Q: The target is CRISPR-associated endoribonuclease Cas2 2 from Cyanophyceae.

Target sequence: MDFWLVCYDVRDDKRRRKLAKLLEQRCQRVQYSVFECPLPEKVLTDLLHRRWLKELNLKEDSLRAYPLQRQSRSQAKIFGSPDLYEPPDFLIL

Starting binder: SPEEEDENLIDDIIELSVLVEEAGDEENRAIAAVLFYIAEHPMRTPRGRITRAEKRRARRAVERLNLRNLPNASPETQRRIAVLRRRIERAAQ

The predicted pose of the binder on its target:
């Protein structure tokens, strides 16, 4: 299964909240504007074009999606509280 | 909202179809192709909602999947496929 690091810089609060809500449906939020998405590339591409990019104003916003190998993700060095974001209960399953 | 629920259903169908296409046997991959076709151009009412008939078609397709025949699925992928199948079955009725 492919992993993606998705991050964005969205100036408008309303667009930013909508985008974050969409990403939370299939990705784990690891920082305010940084998500880890366990998605095949074809699924990521579909979500980008049909759902996520529609929330951006491309004149002032940006989004980046980096492929992440599973081994690289498991070797991440994390500092500070890993519980800064409390996941929804359904993600515990 | 009902419109957001319909878009979430399409997202689930696309993800399920891609995972089964990658991991399934020949019969399951044929079902995945049907699911992907439904999700690319779902039949909609004049108000833009996915028709009940289209939802029944998607539900019947996911019910035909044999989740014991996923020869290229990791345990993680098998769990994800099962979750998506249940979500589609609930959302499609």
């Amino acid at each position: 299964m492919d992993f993606w690091l998705v991050c964005y810089d969205v100036r408008d609060d309303k667009r930013r909240r909508k985008l974050a809500k969409l990403l939370e449906q299939r990705c784990q939020r690891v920082q305010y504007s940084v998500f880890e998405c366990p998605l095949p590339e074809k699924v990521l591409t579909d979500l980008l074009h049909r759902r996520w990019l529609k929330e951006l104003n491309l004149k002032e916003d940006s989004l980046r999606a980096y492929p992440l190998q599973r081994q690289s993700r498991s070797q991440a060095k994390i500092f500070g509280s890993p519980d800064l974001y409390e996941p929804p209960d359904f993600l515990i399953l | 909202s009902p419109e957001e629920e319909d878009e979430n259903l399409i997202d689930d169908i696309i993800e399920l179809s891609v995972l089964v296409e990658e991991a399934g046997d020949e019969e399951n991959r044929a079902i995945a192709a049907v699911l992907f076709y439904i999700a690319e151009h779902p039949m909609r009412t004049p108000r833009g909602r996915i028709t009940r008939a289209e939802k029944r078609r998607a539900r019947r397709a996911v019910e035909r999947l044999n989740l014991r025949n996923l020869p290229n699925a990791s345990p993680e992928t098998q769990r994800r496929i099962a979750v998506l199948r249940r979500r589609i079955e609930r959302a499609a009725q």

All structures and binding effects discussed here are computed predictions rather than measurements.

How do tyrosine in place of the binder's Glu4 and arginine in place of its Ile14 change affinity for the target?

A: They are predicted to lower it sharply, so the starting binder remains the reference. There, Glu4 forms a salt bridge with target Arg51, and Ile14 rests against target Asp46, both from the binder's first helix. The variant has no reliable bound structure, and neither edit can be blamed alone.

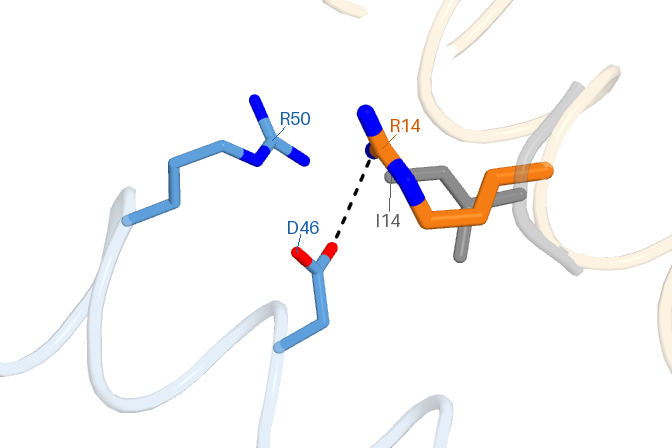
Arginine (orange) in place of binder Ile14 (gray), with target Asp46 and Arg50 (blue). Throughout, dashed lines are the polar contacts of just the one model drawn; only those that persist from model to model count as bonds in the text.

Q: Does isoleucine in place of binder Glu22 weaken or strengthen binding?

A: It weakens predicted binding greatly. Glu22, on the first helix, only grazes target Pro40, yet with isoleucine the binder cannot be placed with confidence. The position may prefer a polar side chain, though so faint a contact hardly explains the loss.

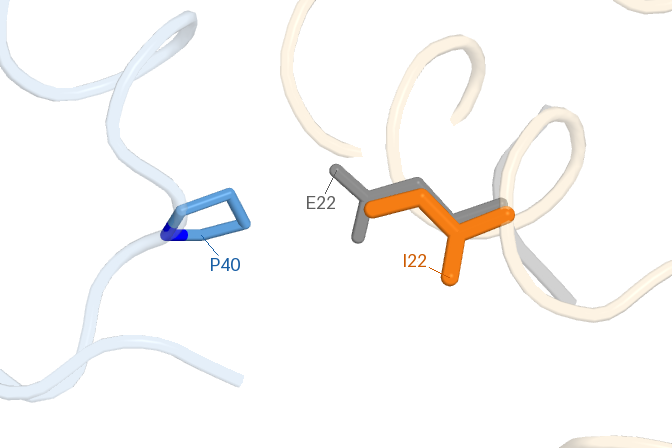
Isoleucine in place of binder Glu22, with target Pro40.

Q: Are glutamate in place of binder Asp11 and lysine in place of Val18 likely to strengthen binding?

A: No, they are expected to weaken it severely, leaving no dependable pose. Asp11 forms salt bridges with target Arg50 and Arg51, while Val18 nestles against target Pro40, Lys42 and Val43. A longer acid might misalign those bridges, and lysine would bring positive charge to a largely nonpolar patch beside target Lys42.

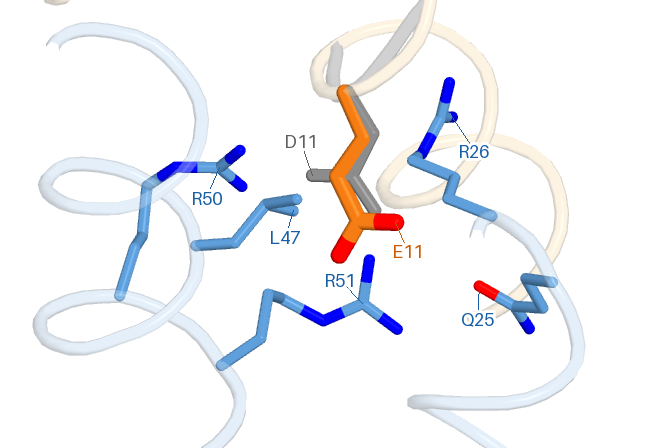
Glutamate in place of binder Asp11, overlaid on the reference pose, with target Gln25, Arg26, Leu47, Arg50 and Arg51.

Q: Do alanine in place of binder Val18 and arginine in place of Phe36 compromise recognition of the target?

A: Yes, predicted recognition suffers badly, and no clear binding mode emerges. Alanine would fill less of the space Val18 occupies. Phe36, on the second helix, lies against target Lys42, which could repel an arginine. Either edit or both could be responsible.

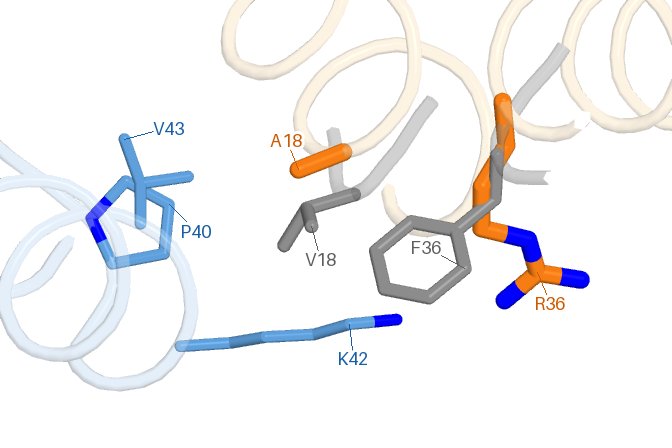
Alanine and arginine in place of binder Val18 and Phe36, with target Pro40, Lys42 and Val43.

Q: If a variant with tryptophan in place of binder Asp12 and valine in place of Glu22 were built, would it beat the reference?

A: It is predicted to fall far short, and its position on the target is uncertain. Tryptophan cannot keep Asp12's salt bridge to target Arg26. Valine resembles the isoleucine already tried at position 22, so both edits are suspect.

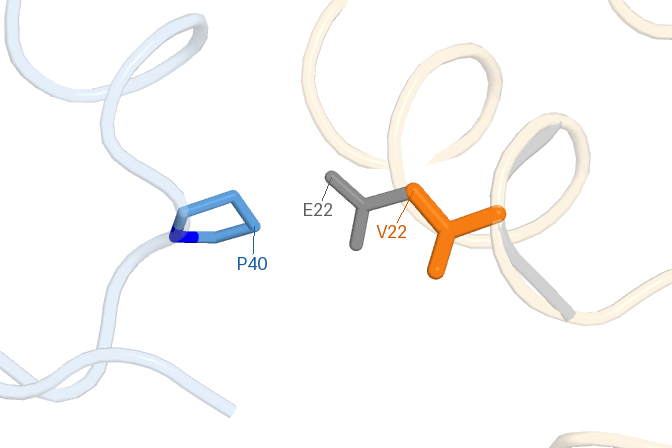
Valine in place of binder Glu22, overlaid on the reference pose, with target Pro40.

Q: What would you expect glutamate in place of binder Asp11 and leucine in place of Ile14 to do to binding strength?

A: I would expect much weaker binding. Both edits preserve chemical character, yet no convincing complex forms in the prediction. Side-chain length and shape may matter where Asp11 meets target Leu47, Arg50 and Arg51, or where Ile14 meets target Asp46.

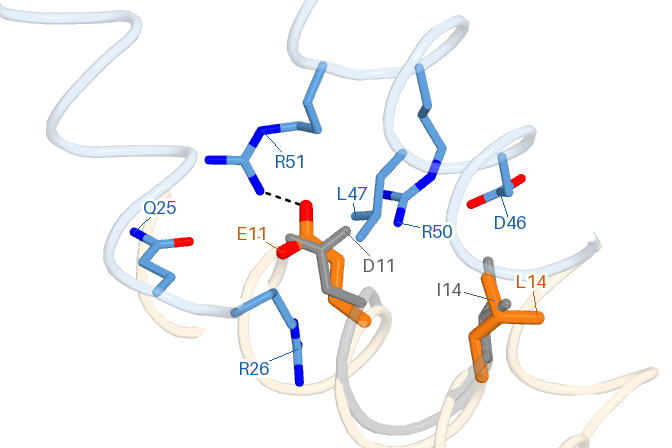
Glutamate and leucine in place of binder Asp11 and Ile14, with target Gln25, Arg26, Asp46, Leu47, Arg50 and Arg51.

Q: How do aspartates in place of binder Ile10 and Glu15 change affinity?

A: Computed affinity drops steeply, with no trustworthy pose. In the reference, Ile10 leans on target Arg50, while Glu15 pairs with target Arg26 and touches target Val43. Aspartate offers less nonpolar surface than isoleucine and less reach than glutamate, and either shortfall could matter.

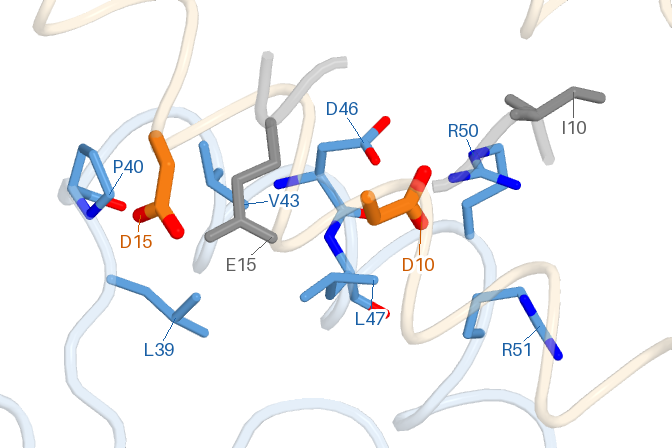
Aspartates in place of binder Ile10 and Glu15, overlaid on the reference pose, with target Leu39, Pro40, Val43, Asp46, Leu47, Arg50 and Arg51.

Q: Does glutamate in place of binder Val34 weaken or strengthen binding?

A: It strengthens predicted binding, and this variant becomes the reference. Neither side chain at this second-helix position makes lasting contact with the target. Elsewhere, binder Met43 now settles against target Arg50, so the benefit may be indirect, but the contacts do not show how it arises.

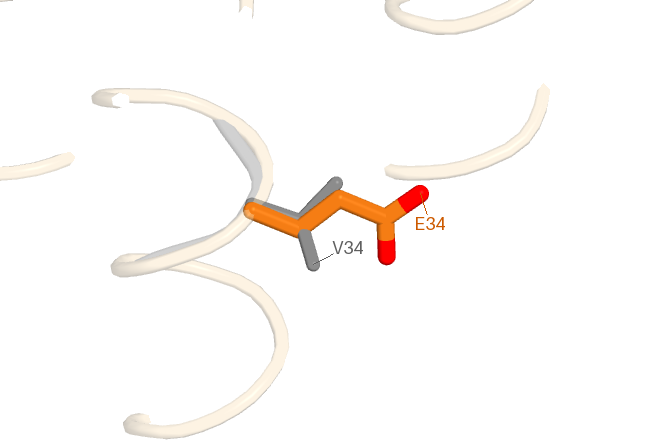
Glutamate in place of binder Val34, with no target residue near enough to draw.

Q: Are glutamine in place of binder Glu22 and tyrosine in place of Phe36 likely to strengthen binding?

A: Yes, modelled binding improves, and both edits join the reference. Gln22 sits against target Pro40, which glutamate only brushed, and Tyr36 keeps the aromatic contact with target Lys42. Closer packing or the more polar ring could help, but this variant cannot separate them.

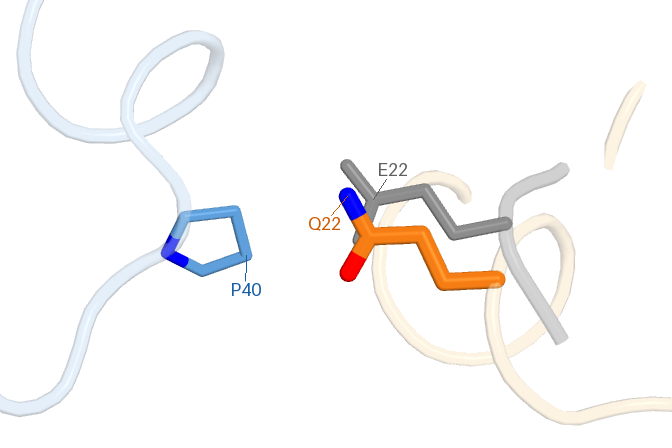
Glutamine in place of binder Glu22, with target Pro40.

Q: Do valine in place of binder Glu7 and isoleucine in place of Leu19 compromise recognition?

A: Yes, predicted recognition is far poorer. Val7 still touches target Arg51 but loses glutamate's salt bridge to it. Ile19 keeps leucine's contact with target Pro40 and adds target Met1. Elsewhere, binder Glu4 loses a salt bridge to target Lys18, and binder Asp11 and Ile14 lose their packing against target Arg51 and Asp46, respectively. Together, the edits may unseat the first helix.

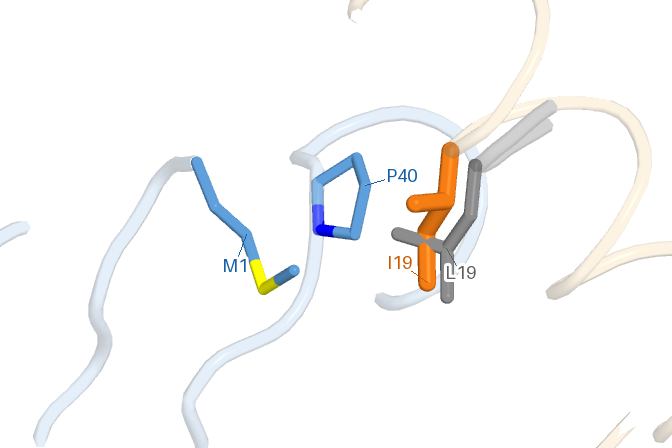
Isoleucine in place of binder Leu19, with target Met1 and Pro40.

Q: Would a variant with proline in place of binder Leu19 beat the reference at binding?

A: No, it is expected to trail far behind. Leu19 presses against target Pro40, whereas the variant has no well-defined placement. Proline lacks the backbone hydrogen that helical bonding needs, so it probably distorts the first helix.

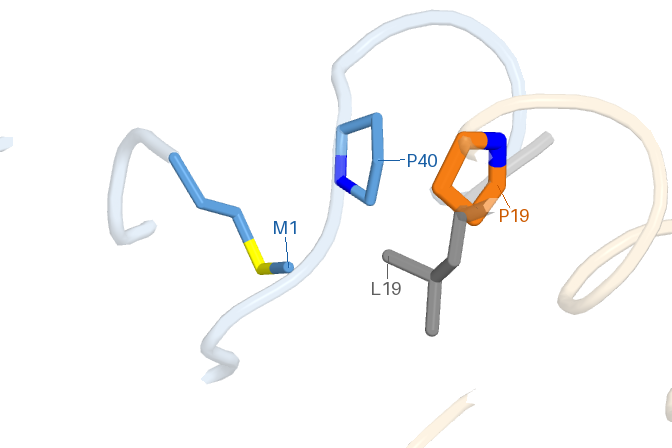
Proline in place of binder Leu19, with target Met1 and Pro40.

Q: What would you expect from aspartate in place of binder Asn8 and valine in place of Thr77?

A: I would expect stronger binding, and both edits are carried forward. Asn8 hydrogen-bonds to target Arg51; Asp8 makes a salt bridge there and also hydrogen-bonds to target Gln25. On the fourth helix, Val77 touches target Met1 as threonine did. An acid plausibly suits the arginine and a nonpolar group the methionine, though neither edit is tested alone.

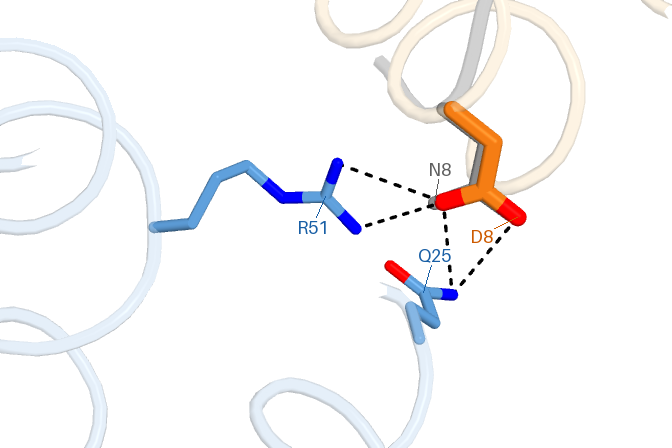
Aspartate in place of binder Asn8, with target Gln25 and Arg51.

Q: How do asparagine in place of binder Ile14 and isoleucine in place of Arg85 change affinity?

A: They greatly reduce predicted affinity and leave the bound arrangement unresolved. Ile14 rests on target Asp46, while Arg85, on the fourth helix, has no consistent target contact. Lost packing at position 14 would fit all the variants there, but each includes a second edit.

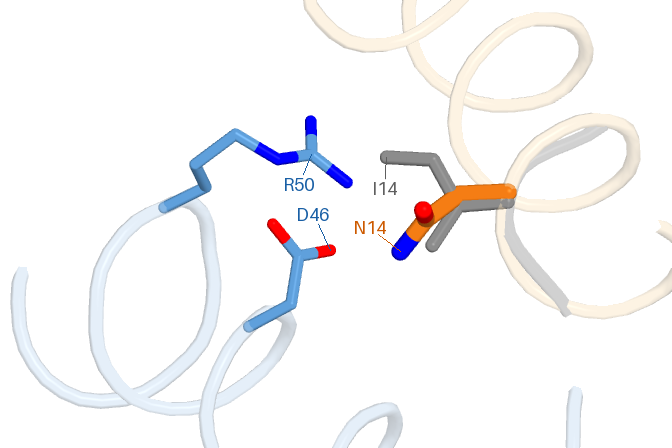
Asparagine in place of binder Ile14, overlaid on the reference pose, with target Asp46 and Arg50.

Q: Does threonine in place of binder Asp11 weaken or strengthen binding?

A: It weakens computed binding drastically. Threonine touches target Arg26 and Leu47 and hydrogen-bonds to target Arg50, but the salt bridges to target Arg50 and Arg51 are gone. Binder Asp8 trades its hydrogen bond to target Gln25 for a backbone one with target Arg26. Binder Glu7 loses a backbone hydrogen bond with target Arg51, and binder Gln22 leaves target Pro40. Aspartate's bridges apparently outweigh any repulsion from nearby target Asp46.

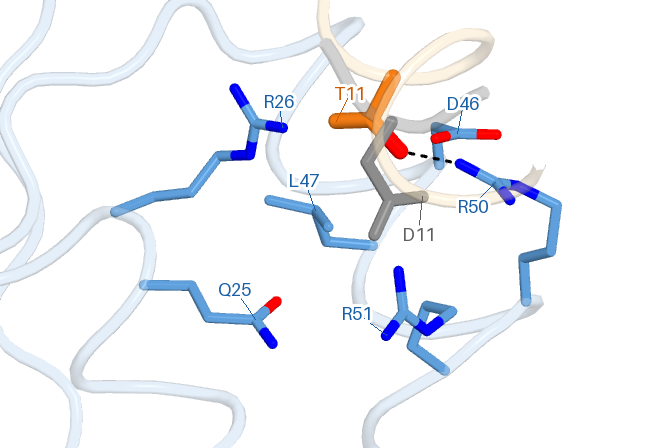
Threonine in place of binder Asp11, with target Gln25, Arg26, Asp46, Leu47, Arg50 and Arg51.

Q: Is glutamate in place of binder Gln22 likely to strengthen binding?

A: No, it is predicted to be about neutral, so the reference keeps glutamine. Both residues lie against target Pro40. This reversal suggests that binder Tyr36 supplied the earlier joint gain, although the binder has changed elsewhere since.

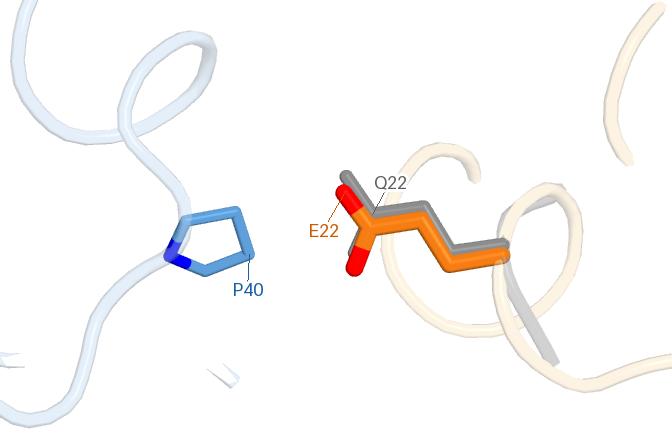
Glutamate in place of binder Gln22, with target Pro40.

Q: Do lysine in place of binder Glu40 and glutamate in place of Met43 compromise recognition?

A: No, predicted recognition improves, and both edits are kept. Binder Glu40, on the second helix, has no stable target partner, whereas Lys40 forms a salt bridge with target Asp46 despite lying near target Arg50. In the adjoining loop, binder Glu43 gives up methionine's contact with that arginine. The new bridge is a plausible cause, but its effect is not isolated.

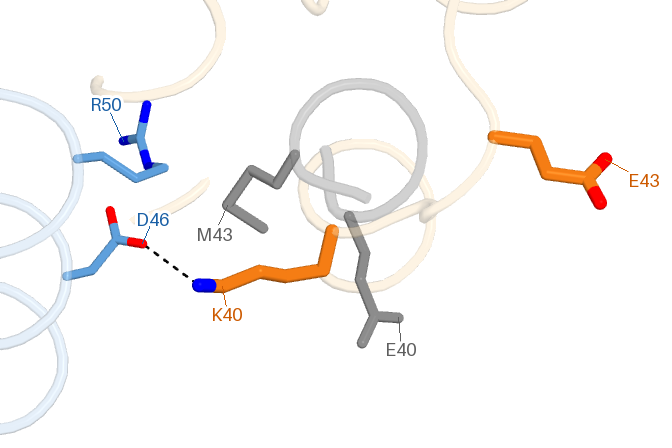
Lysine and glutamate in place of binder Glu40 and Met43, with target Asp46 and Arg50.

Q: Which design is best overall?

A: This last variant, which carries Asp8, Gln22, Glu34, Tyr36, Lys40, Glu43 and Val77. It is predicted to bind far better than the starting binder, and its interface is modelled with confidence.

Final binder: SPEEEDEDLIDDIIELSVLVEQAGDEENRAIAAELYYIAKHPERTPRGRITRAEKRRARRAVERLNLRNLPNASPEVQRRIAVLRRRIERAAQ

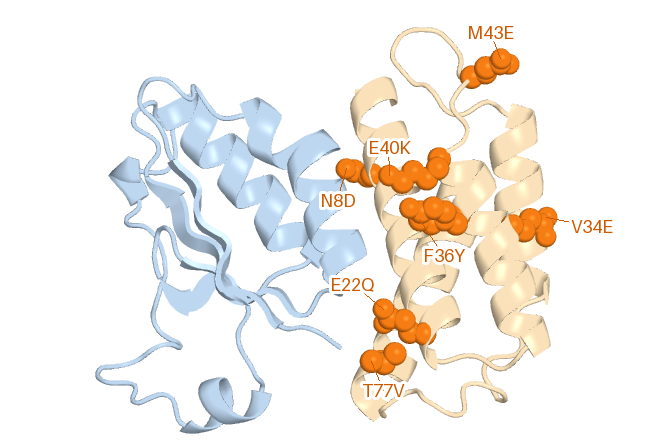
The final complex, with the target pale blue, the binder pale orange and side chains changed from the start as orange spheres.

Q: What does this target want from a binder?

A: The predictions favor an acidic first helix facing the target's basic residues. Binder Glu7, Asp8 and Asp11 engage the target's Arg50 and Arg51 patch, binder Asp12 and Glu15 pair with target Arg26, and binder Glu4 reaches target Lys18. The evidence is clearest for aspartate at position 11.

They also favor keeping nonpolar packing: binder Ile14 on target Asp46, and binder Val18 and Leu19 around target Pro40. Around this core, the best design sets an aromatic ring at position 36 against target Lys42, lysine at 40 by target Asp46, glutamate at 76 by target Arg70 and valine at 77 on target Met1. Glutamate at binder position 34 helps without steady contact.

In the binder, the predictions argue against proline at 19, threonine at 11 and branched nonpolar residues at 22, where glutamine and glutamate serve about equally. Removing or resizing the interface acids, or replacing Ile14 or Val18, also looks risky, though that evidence comes mostly from paired edits.